User: The target is the histidine utilization repressor of Cohaesibacter, a GntR family transcriptional regulator. What chemical problem does its site pose for a minibinder?

Target sequence: MRVESARVAIVSGGGCVGSVPKSGYLAIKGYISTMIRSKEWPPGHLLPTETELAAQFDCARATVNRALGELAEEQIIDRRRKAGSRVRDGRERMANLKIQFPCREIEAMGKDHRYVSLKREMCALPMLLQNIGETRLEDQCLRTEGVHYASETPFQFERSWFRRNAFPELFQEGGKVKAPCITLLEKNPFYHGSLCVSASKANHIEARHLGIKVGEPLINKEYILTDGLEGTPVAVMQIRYKPDYSISCIF

Starting binder: MTLEELAKKAGLTEDEFVEQMNTGTLSAGDFPKEQQEEIKKGAKELSEDKDAPEFYKMMAKSLL

The predicted pose of the binder on its target:
Amino acid sequence: MRVESARVAIVSGGGCVGSVPKSGYLAIKGYISTMIRSKEWPPGHLLPTETELAAQFDCARATVNRALGELAEEQIIDRRRKAGSRVRDGRERMANLKIQFPCREIEAMGKDHRYVSLKREMCALPMLLQNIGETRLEDQCLRTEGVHYASETPFQFERSWFRRNAFPELFQEGGKVKAPCITLLEKNPFYHGSLCVSASKANHIEARHLGIKVGEPLINKEYILTDGLEGTPVAVMQIRYKPDYSISCIF
Amino acid sequence: MTLEELAKKAGLTEDEFVEQMNTGTLSAGDFPKEQQEEIKKGAKELSEDKDAPEFYKMMAKSLL
């Protein structure tokens, strides 16, 4: 049903169409992206070959080739016809961005920070926090959702996941629920990790809590925090900014 | 257990499921309570399938 029907075989009225299901190449893209974002594959890492990936996903090499082509176009990997594909090394192109957690970012704007917790639950580790071969994943993660206010205005909608064994202090009961960034900064003034900035359209939940219309453009930040500079991922923080947000820096 | 069958238990097509899992936005608690146990059971079955691609097992494990 989700198989795209754009091929000549469809026009001829044949039963099973020859189009490749989107899930196949999307799964391969997701796998590679997850390995890169989780740092299992650091910059410069040589990817598995097209043949190896096709075997791993039990799919046609054409499906793999499509996934790799899209990742190269998105500048996530570098494809070389005689040298294979490697994780793109973008380190020398780092922007001079101010990397600030929500509470500090709002305070730097000269606004009062307030946080409203919407969801707080134990869950299984999301894919980005899983180590390969890890078998016990249930209840090993705290999932939070909340809204950060800049004074009286909703400014950021946050969804975050925290490994239990890395952030036991987030699991402490009692008192008013604080924004995770406050607890994190009380523990440690600095964190290592990565930041990805992207765009999306507001879904129903984001729109309701940000006070905007569904479909409005959003800037997203995704922080992946690691256990030390070269450590494995221990947290994911996904932050959706209201539409009038902009990023600026001096370089 | 196939990825398509797990997606169907979640009320999604396989494409929808993969897209949502790639963004890290699904957990078992996001589904109606009556569906959660079937989803977890299917997820456990897929996560333990030695022949399944590792990435499919990672997706399944996130729903346990």

Model: The site mixes oily side chains, including the target's Leu26, Phe57 and Met127, with charged ones such as Lys119, Arg143 and Arg159. A binder has to cover the oily surface while offering partners to any polar groups it shields from water. All structures and binding outcomes here are computed predictions, not measurements.

User: Each step modifies the working design, the best binder so far. Does Phe55 to Tyr make it stronger or weaker?

Model: Stronger, by prediction, so it is kept. In binder helix 4, either ring rests against the target's Ala27, Gly30, Tyr31, Thr34, Phe57 and Met127. Tyrosine adds hydrogen bonds to Thr34 and the Gly30 backbone, which probably explains the gain.

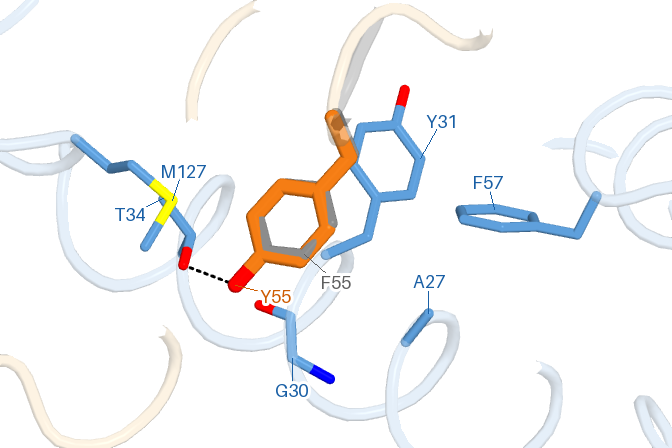
Phe55 to Tyr, with the old side chain gray, the new one orange and target residues, including Gly30, Thr34 and Phe57, blue. Each close-up shows one of several predicted models, with close polar atoms joined by dashes; the text goes by what most predictions agree on, which may be fewer bonds.

User: Would I regret ordering Val18 to Phe with Asn22 to Ser?

Model: Probably; predicted binding gets much worse. In binder helix 2, Val18 touches the target's Leu26 and Ala27, and Asn22 hydrogen-bonds to the Leu26 backbone. The variant has no reliable placement. The ring may be too bulky or the serine too short, but their effects cannot be separated.

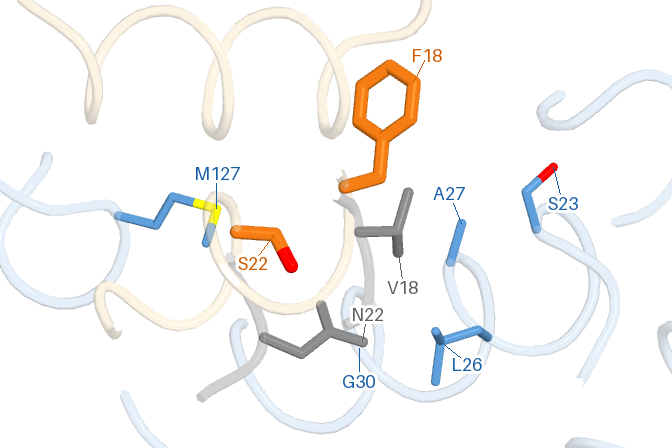
Val18 to Phe and Asn22 to Ser, overlaid on the earlier pose near target Leu26 and Ala27.

User: Is Glu14 to Asn with Tyr55 to Arg favorable?

Model: No, the pair is predicted to be strongly unfavorable. Glu14 hydrogen-bonds to the target's Ser23, and Tyr55 covers a largely nonpolar patch. No convincing complex emerges afterward. Burying arginine's charge could be costly, though the change at 14 may also contribute.

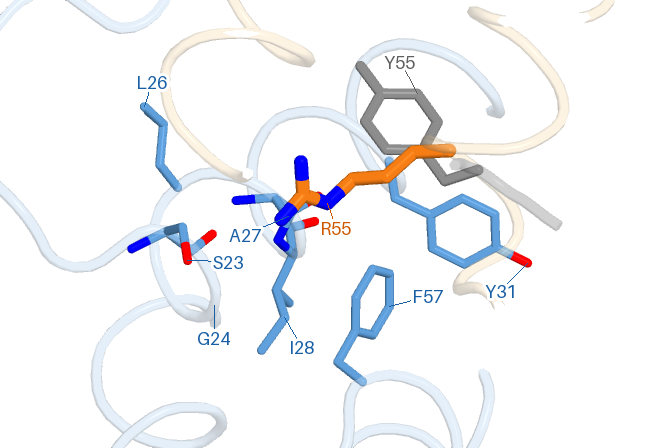
Tyr55 to Arg, overlaid on the earlier pose near target Ala27, Tyr31 and Phe57.

User: Which describes Glu14 to Tyr with Asp15 to Val: stronger or weaker?

Model: Far weaker, as modelled. Both helix 2 acids hydrogen-bond to the target's Ser23, and Asp15 also lies against its Lys22. The variant's position is uncertain, but this polar edge plausibly suits carboxylates better than greasier groups.

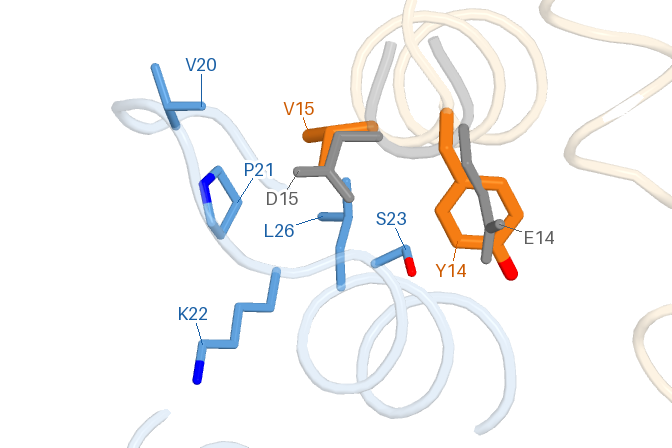
Glu14 to Tyr and Asp15 to Val, overlaid on the earlier pose near target Lys22 and Ser23.

User: Is Gly24 to Phe an order I'd regret?

Model: No, it improves predicted binding and joins the working design. This loop glycine grazes the target's Arg159, Trp161 and Gln238, and phenylalanine only brushes Arg159, Gln238 and Arg240. Those contacts hardly explain the gain. It may be indirect, since binder Ser27 gains packing against target Cys123, as does binder Pro53 against target Phe57.

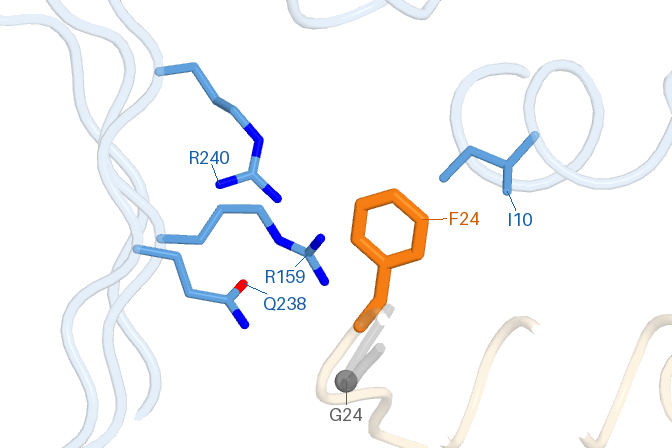
Gly24 to Phe beside target Arg159, Gln238 and Arg240.

User: Could you say whether Pro53 to Ala is favorable?

Model: It is computed to be highly unfavorable. The loop proline leans on the target's Gln56 and Phe57, and the alanine variant finds no dependable fit. Proline's ring may both supply contact and steady the backbone leading into helix 4.

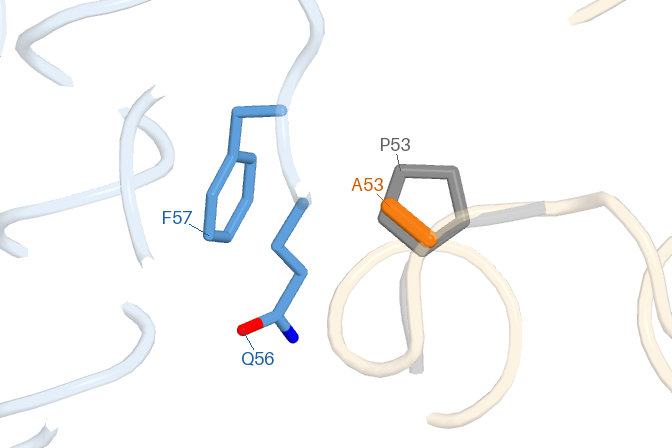
Pro53 to Ala, overlaid on the earlier pose near target Gln56 and Phe57.

User: Does Tyr55 to Ser give a stronger binder or a weaker one?

Model: A much weaker one is predicted, with no clear bound arrangement. Serine keeps a hydroxyl but cannot span the target's Tyr31, Phe57 and Met127 as tyrosine does, suggesting that the ring's packing is central.

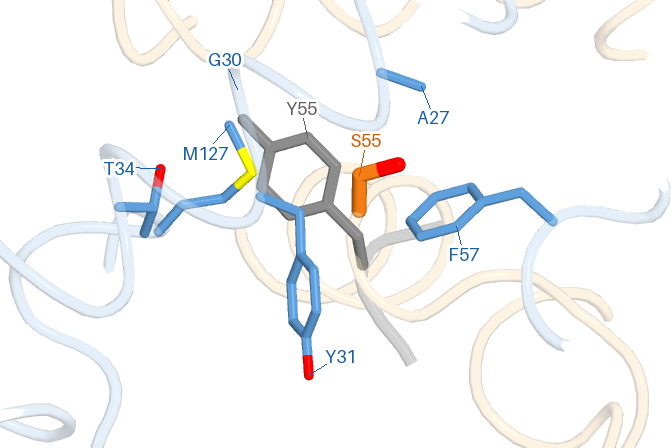
Tyr55 to Ser, overlaid on the earlier pose near target Tyr31, Phe57 and Met127.

User: Would I regret Val18 to Leu with Gly29 to Ser?

Model: No, predicted binding improves greatly, and both replacements carry forward. Leu18 keeps valine's contacts with the target's Leu26 and Ala27 and also reaches Ser23. In the binder loop, Gly29's backbone hydrogen bond to target Lys119 gives way to serine bonds with Lys119 and Glu121. Either replacement could drive the gain. It comes despite Tyr55 losing its hydrogen bonds and binder Ser27 leaving target Cys123.

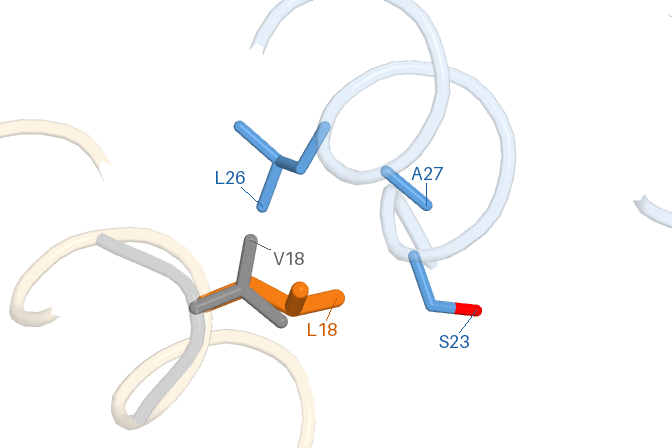
Val18 to Leu beside target Ser23, Leu26 and Ala27.

User: Is Ser62 to Tyr a favorable replacement?

Model: No, it is very unfavorable in the prediction. The small helix 4 serine sits against the target's Pro126, and the tyrosine variant cannot be placed with confidence. There may be no room for a ring.

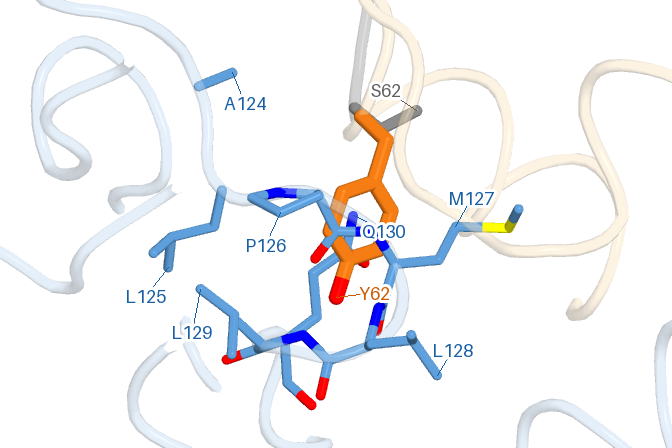
Ser62 to Tyr, overlaid on the earlier pose near target Pro126 and Met127.

User: Stronger or weaker with Glu19 to Ala?

Model: Far weaker, by prediction. Glu19, in helix 2, lies against the target's Leu26, and shortening it leaves the complex unresolved. Lost packing from glutamate's carbon chain may matter, though that scarcely explains so large a drop.

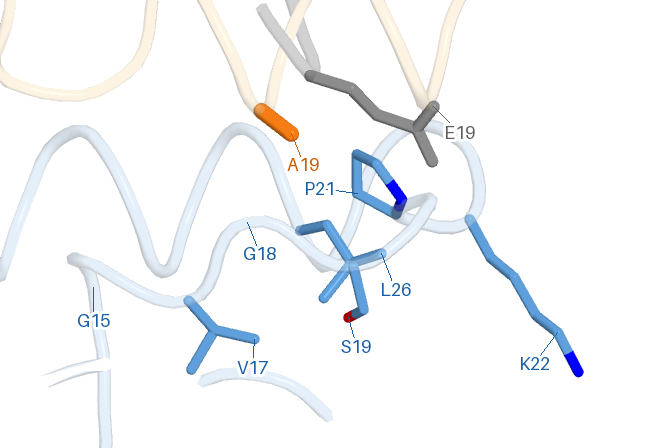
Glu19 to Ala beside target Val17, Lys22 and Leu26.

User: Is Asp15 to Glu something I'd regret ordering?

Model: Probably; modelled binding gets worse. Asp15 hydrogen-bonds to the backbone of the target's Lys22 and Ser23 and touches Leu26. Glutamate still meets Lys22 and Ser23 but loses those bonds and the Leu26 contact, probably because it is too long. A new hydrogen bond from binder Ser27 to target Arg143 does not compensate.

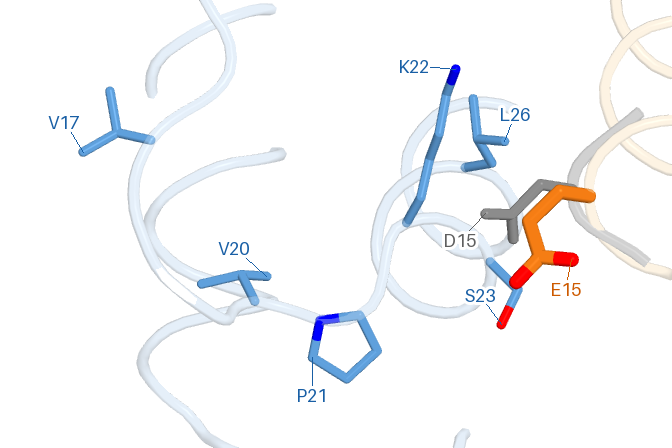
Asp15 to Glu beside target Lys22, Ser23 and Leu26.

User: Does Asp30 to Ile favor binding?

Model: No, the prediction is sharply unfavorable. This loop aspartate forms salt bridges with the target's Arg143 and Arg159, despite the like charge of target Glu145 nearby. Isoleucine cannot pair with arginine, which may be why no credible complex appears.

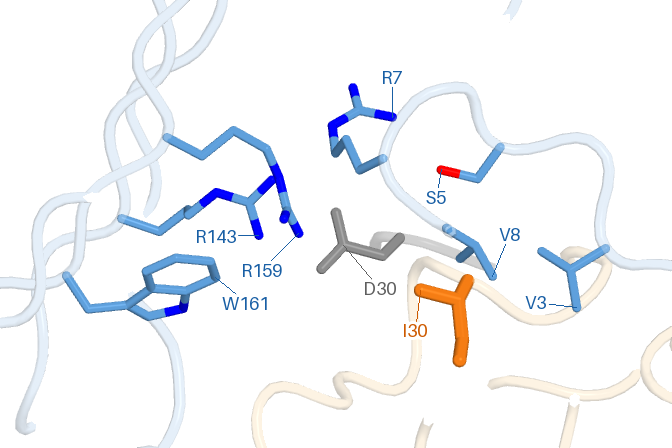
Asp30 to Ile, overlaid on the earlier pose near target Arg143 and Arg159.

User: Is the binder stronger or weaker with Phe31 to Glu and Met59 to Asp?

Model: It is expected to be much weaker, with no settled placement. Loop residue Phe31 has no lasting target contact, while Met59 in helix 4 rests on the target's Met127. The new acids might disturb the binder's fold, spoil that oily contact, or both.

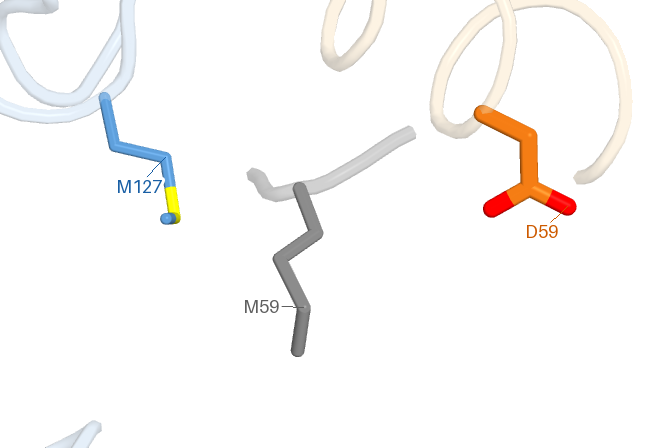
Met59 to Asp, overlaid on the earlier pose near target Met127.

User: Would I regret combining Asp15 to Glu with Gln20 to Arg?

Model: Probably; predicted binding falls steeply. The binder shifts, and position 15 loses its hold on the target's Lys22, Ser23 and Leu26. Gln20, in helix 2, touches target Ile10, whereas Arg20 lands near target Arg159 and Arg240. Charge repulsion plausibly adds to the cost of Glu15 alone.

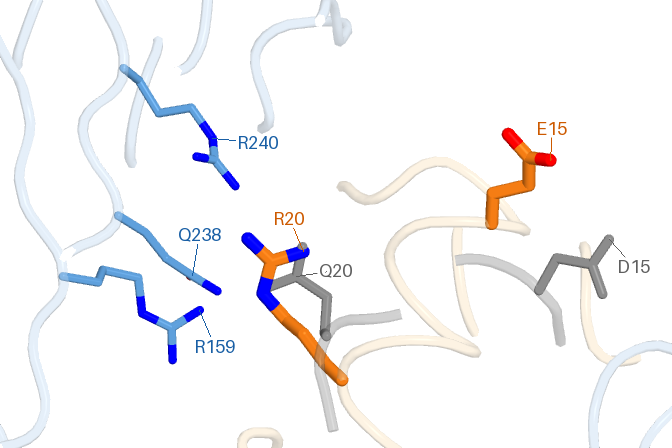
Asp15 to Glu and Gln20 to Arg, with the old binder overlaid on the new pose and target Arg159, Gln238 and Arg240 drawn.

User: Is Gln20 to Leu favorable?

Model: No, it is predicted to be unfavorable. Leucine keeps the contact with target Ile10 and adds Val3 and Ala6. Elsewhere, binder Gly11 and Leu12 reach target Arg7, while binder Met58 leaves target Met127. With contacts mostly gained, they do not readily explain the decline.

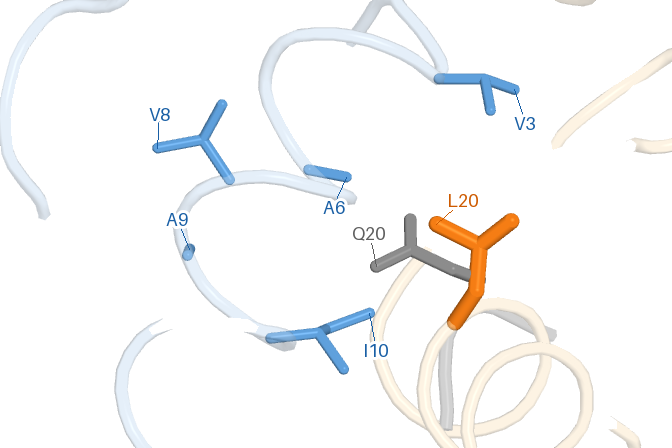
Gln20 to Leu beside target Val3, Ala6 and Ile10.

User: Which fits Asp30 to Tyr, stronger or weaker?

Model: Much weaker, as computed, and its bound position is unclear. Like isoleucine, tyrosine removes the charge that pairs with the target's Arg143 and Arg159, and a hydroxyl appears to be no substitute.

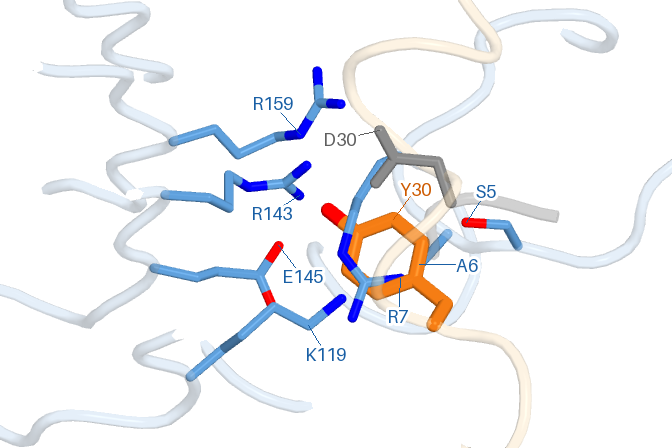
Asp30 to Tyr, overlaid on the earlier pose near target Arg143, Glu145 and Arg159.

User: Would I regret ordering Leu18 to Asn?

Model: Probably; predicted binding is far worse, with no trustworthy fit. Leucine covers the target's Ser23, Leu26 and Ala27. Asparagine is similar in size but polar, so the position seems to need a nonpolar surface.

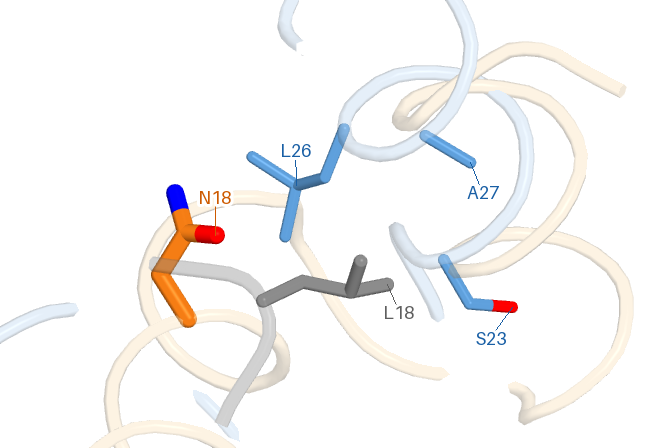
Leu18 to Asn, overlaid on the earlier pose near target Ser23, Leu26 and Ala27.

User: Is Phe31 to Asn favorable for binding?

Model: No, it is modelled as strongly unfavorable, without a well-defined complex. Phe31 makes no steady contact with the target, so the interface offers no explanation. Its ring may support the binder's own structure beside Asp30.

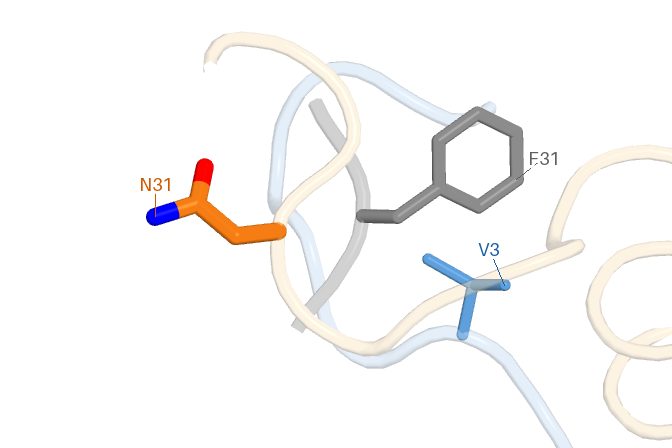
Phe31 to Asn, overlaid on the earlier pose with target Val3 drawn.

User: Which design ranks best overall?

Model: The one carrying Phe55 to Tyr, Gly24 to Phe, Val18 to Leu and Gly29 to Ser. It is predicted to bind far better than the start, and its interface is modelled with confidence.

Its sequence: MTLEELAKKAGLTEDEFLEQMNTFTLSASDFPKEQQEEIKKGAKELSEDKDAPEYYKMMAKSLL

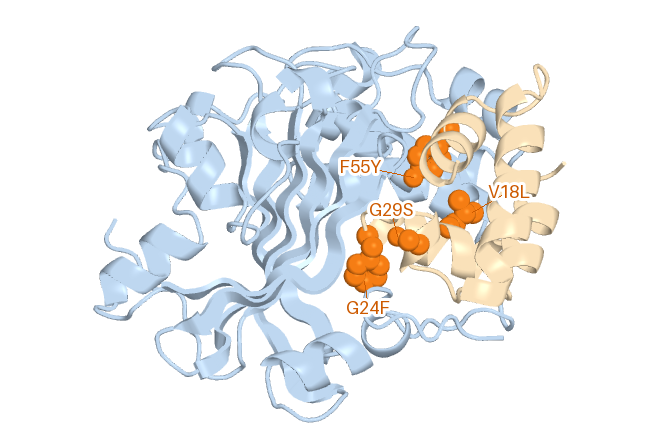
The whole final complex, with the target pale blue, the binder pale orange and side chains that differ from the start as orange spheres.

User: What does this target want from a binder?

Model: The predictions favor nonpolar packing bordered by well-placed polar groups. Binder position 55 suits an aromatic ring, preferably tyrosine, against the target's Tyr31, Phe57 and Met127. Position 18 suits an aliphatic side chain against target Leu26 and Ala27. Around these, the favored design has a short aspartate at 15 for the target's backbone, a serine at 29 for its Lys119 and Glu121, and an aspartate at 30 for its Arg143 and Arg159. Leu18 and Ser29 show their benefit only as a pair.

The predictions also favor phenylalanine at binder position 24 and keeping Glu19, Gln20, Phe31 and Pro53. They argue against bulk at 62, a longer acid at 15, a polar residue at 18, losing the ring at 55 or the charge at 30, and probably a positive charge near the target's arginines.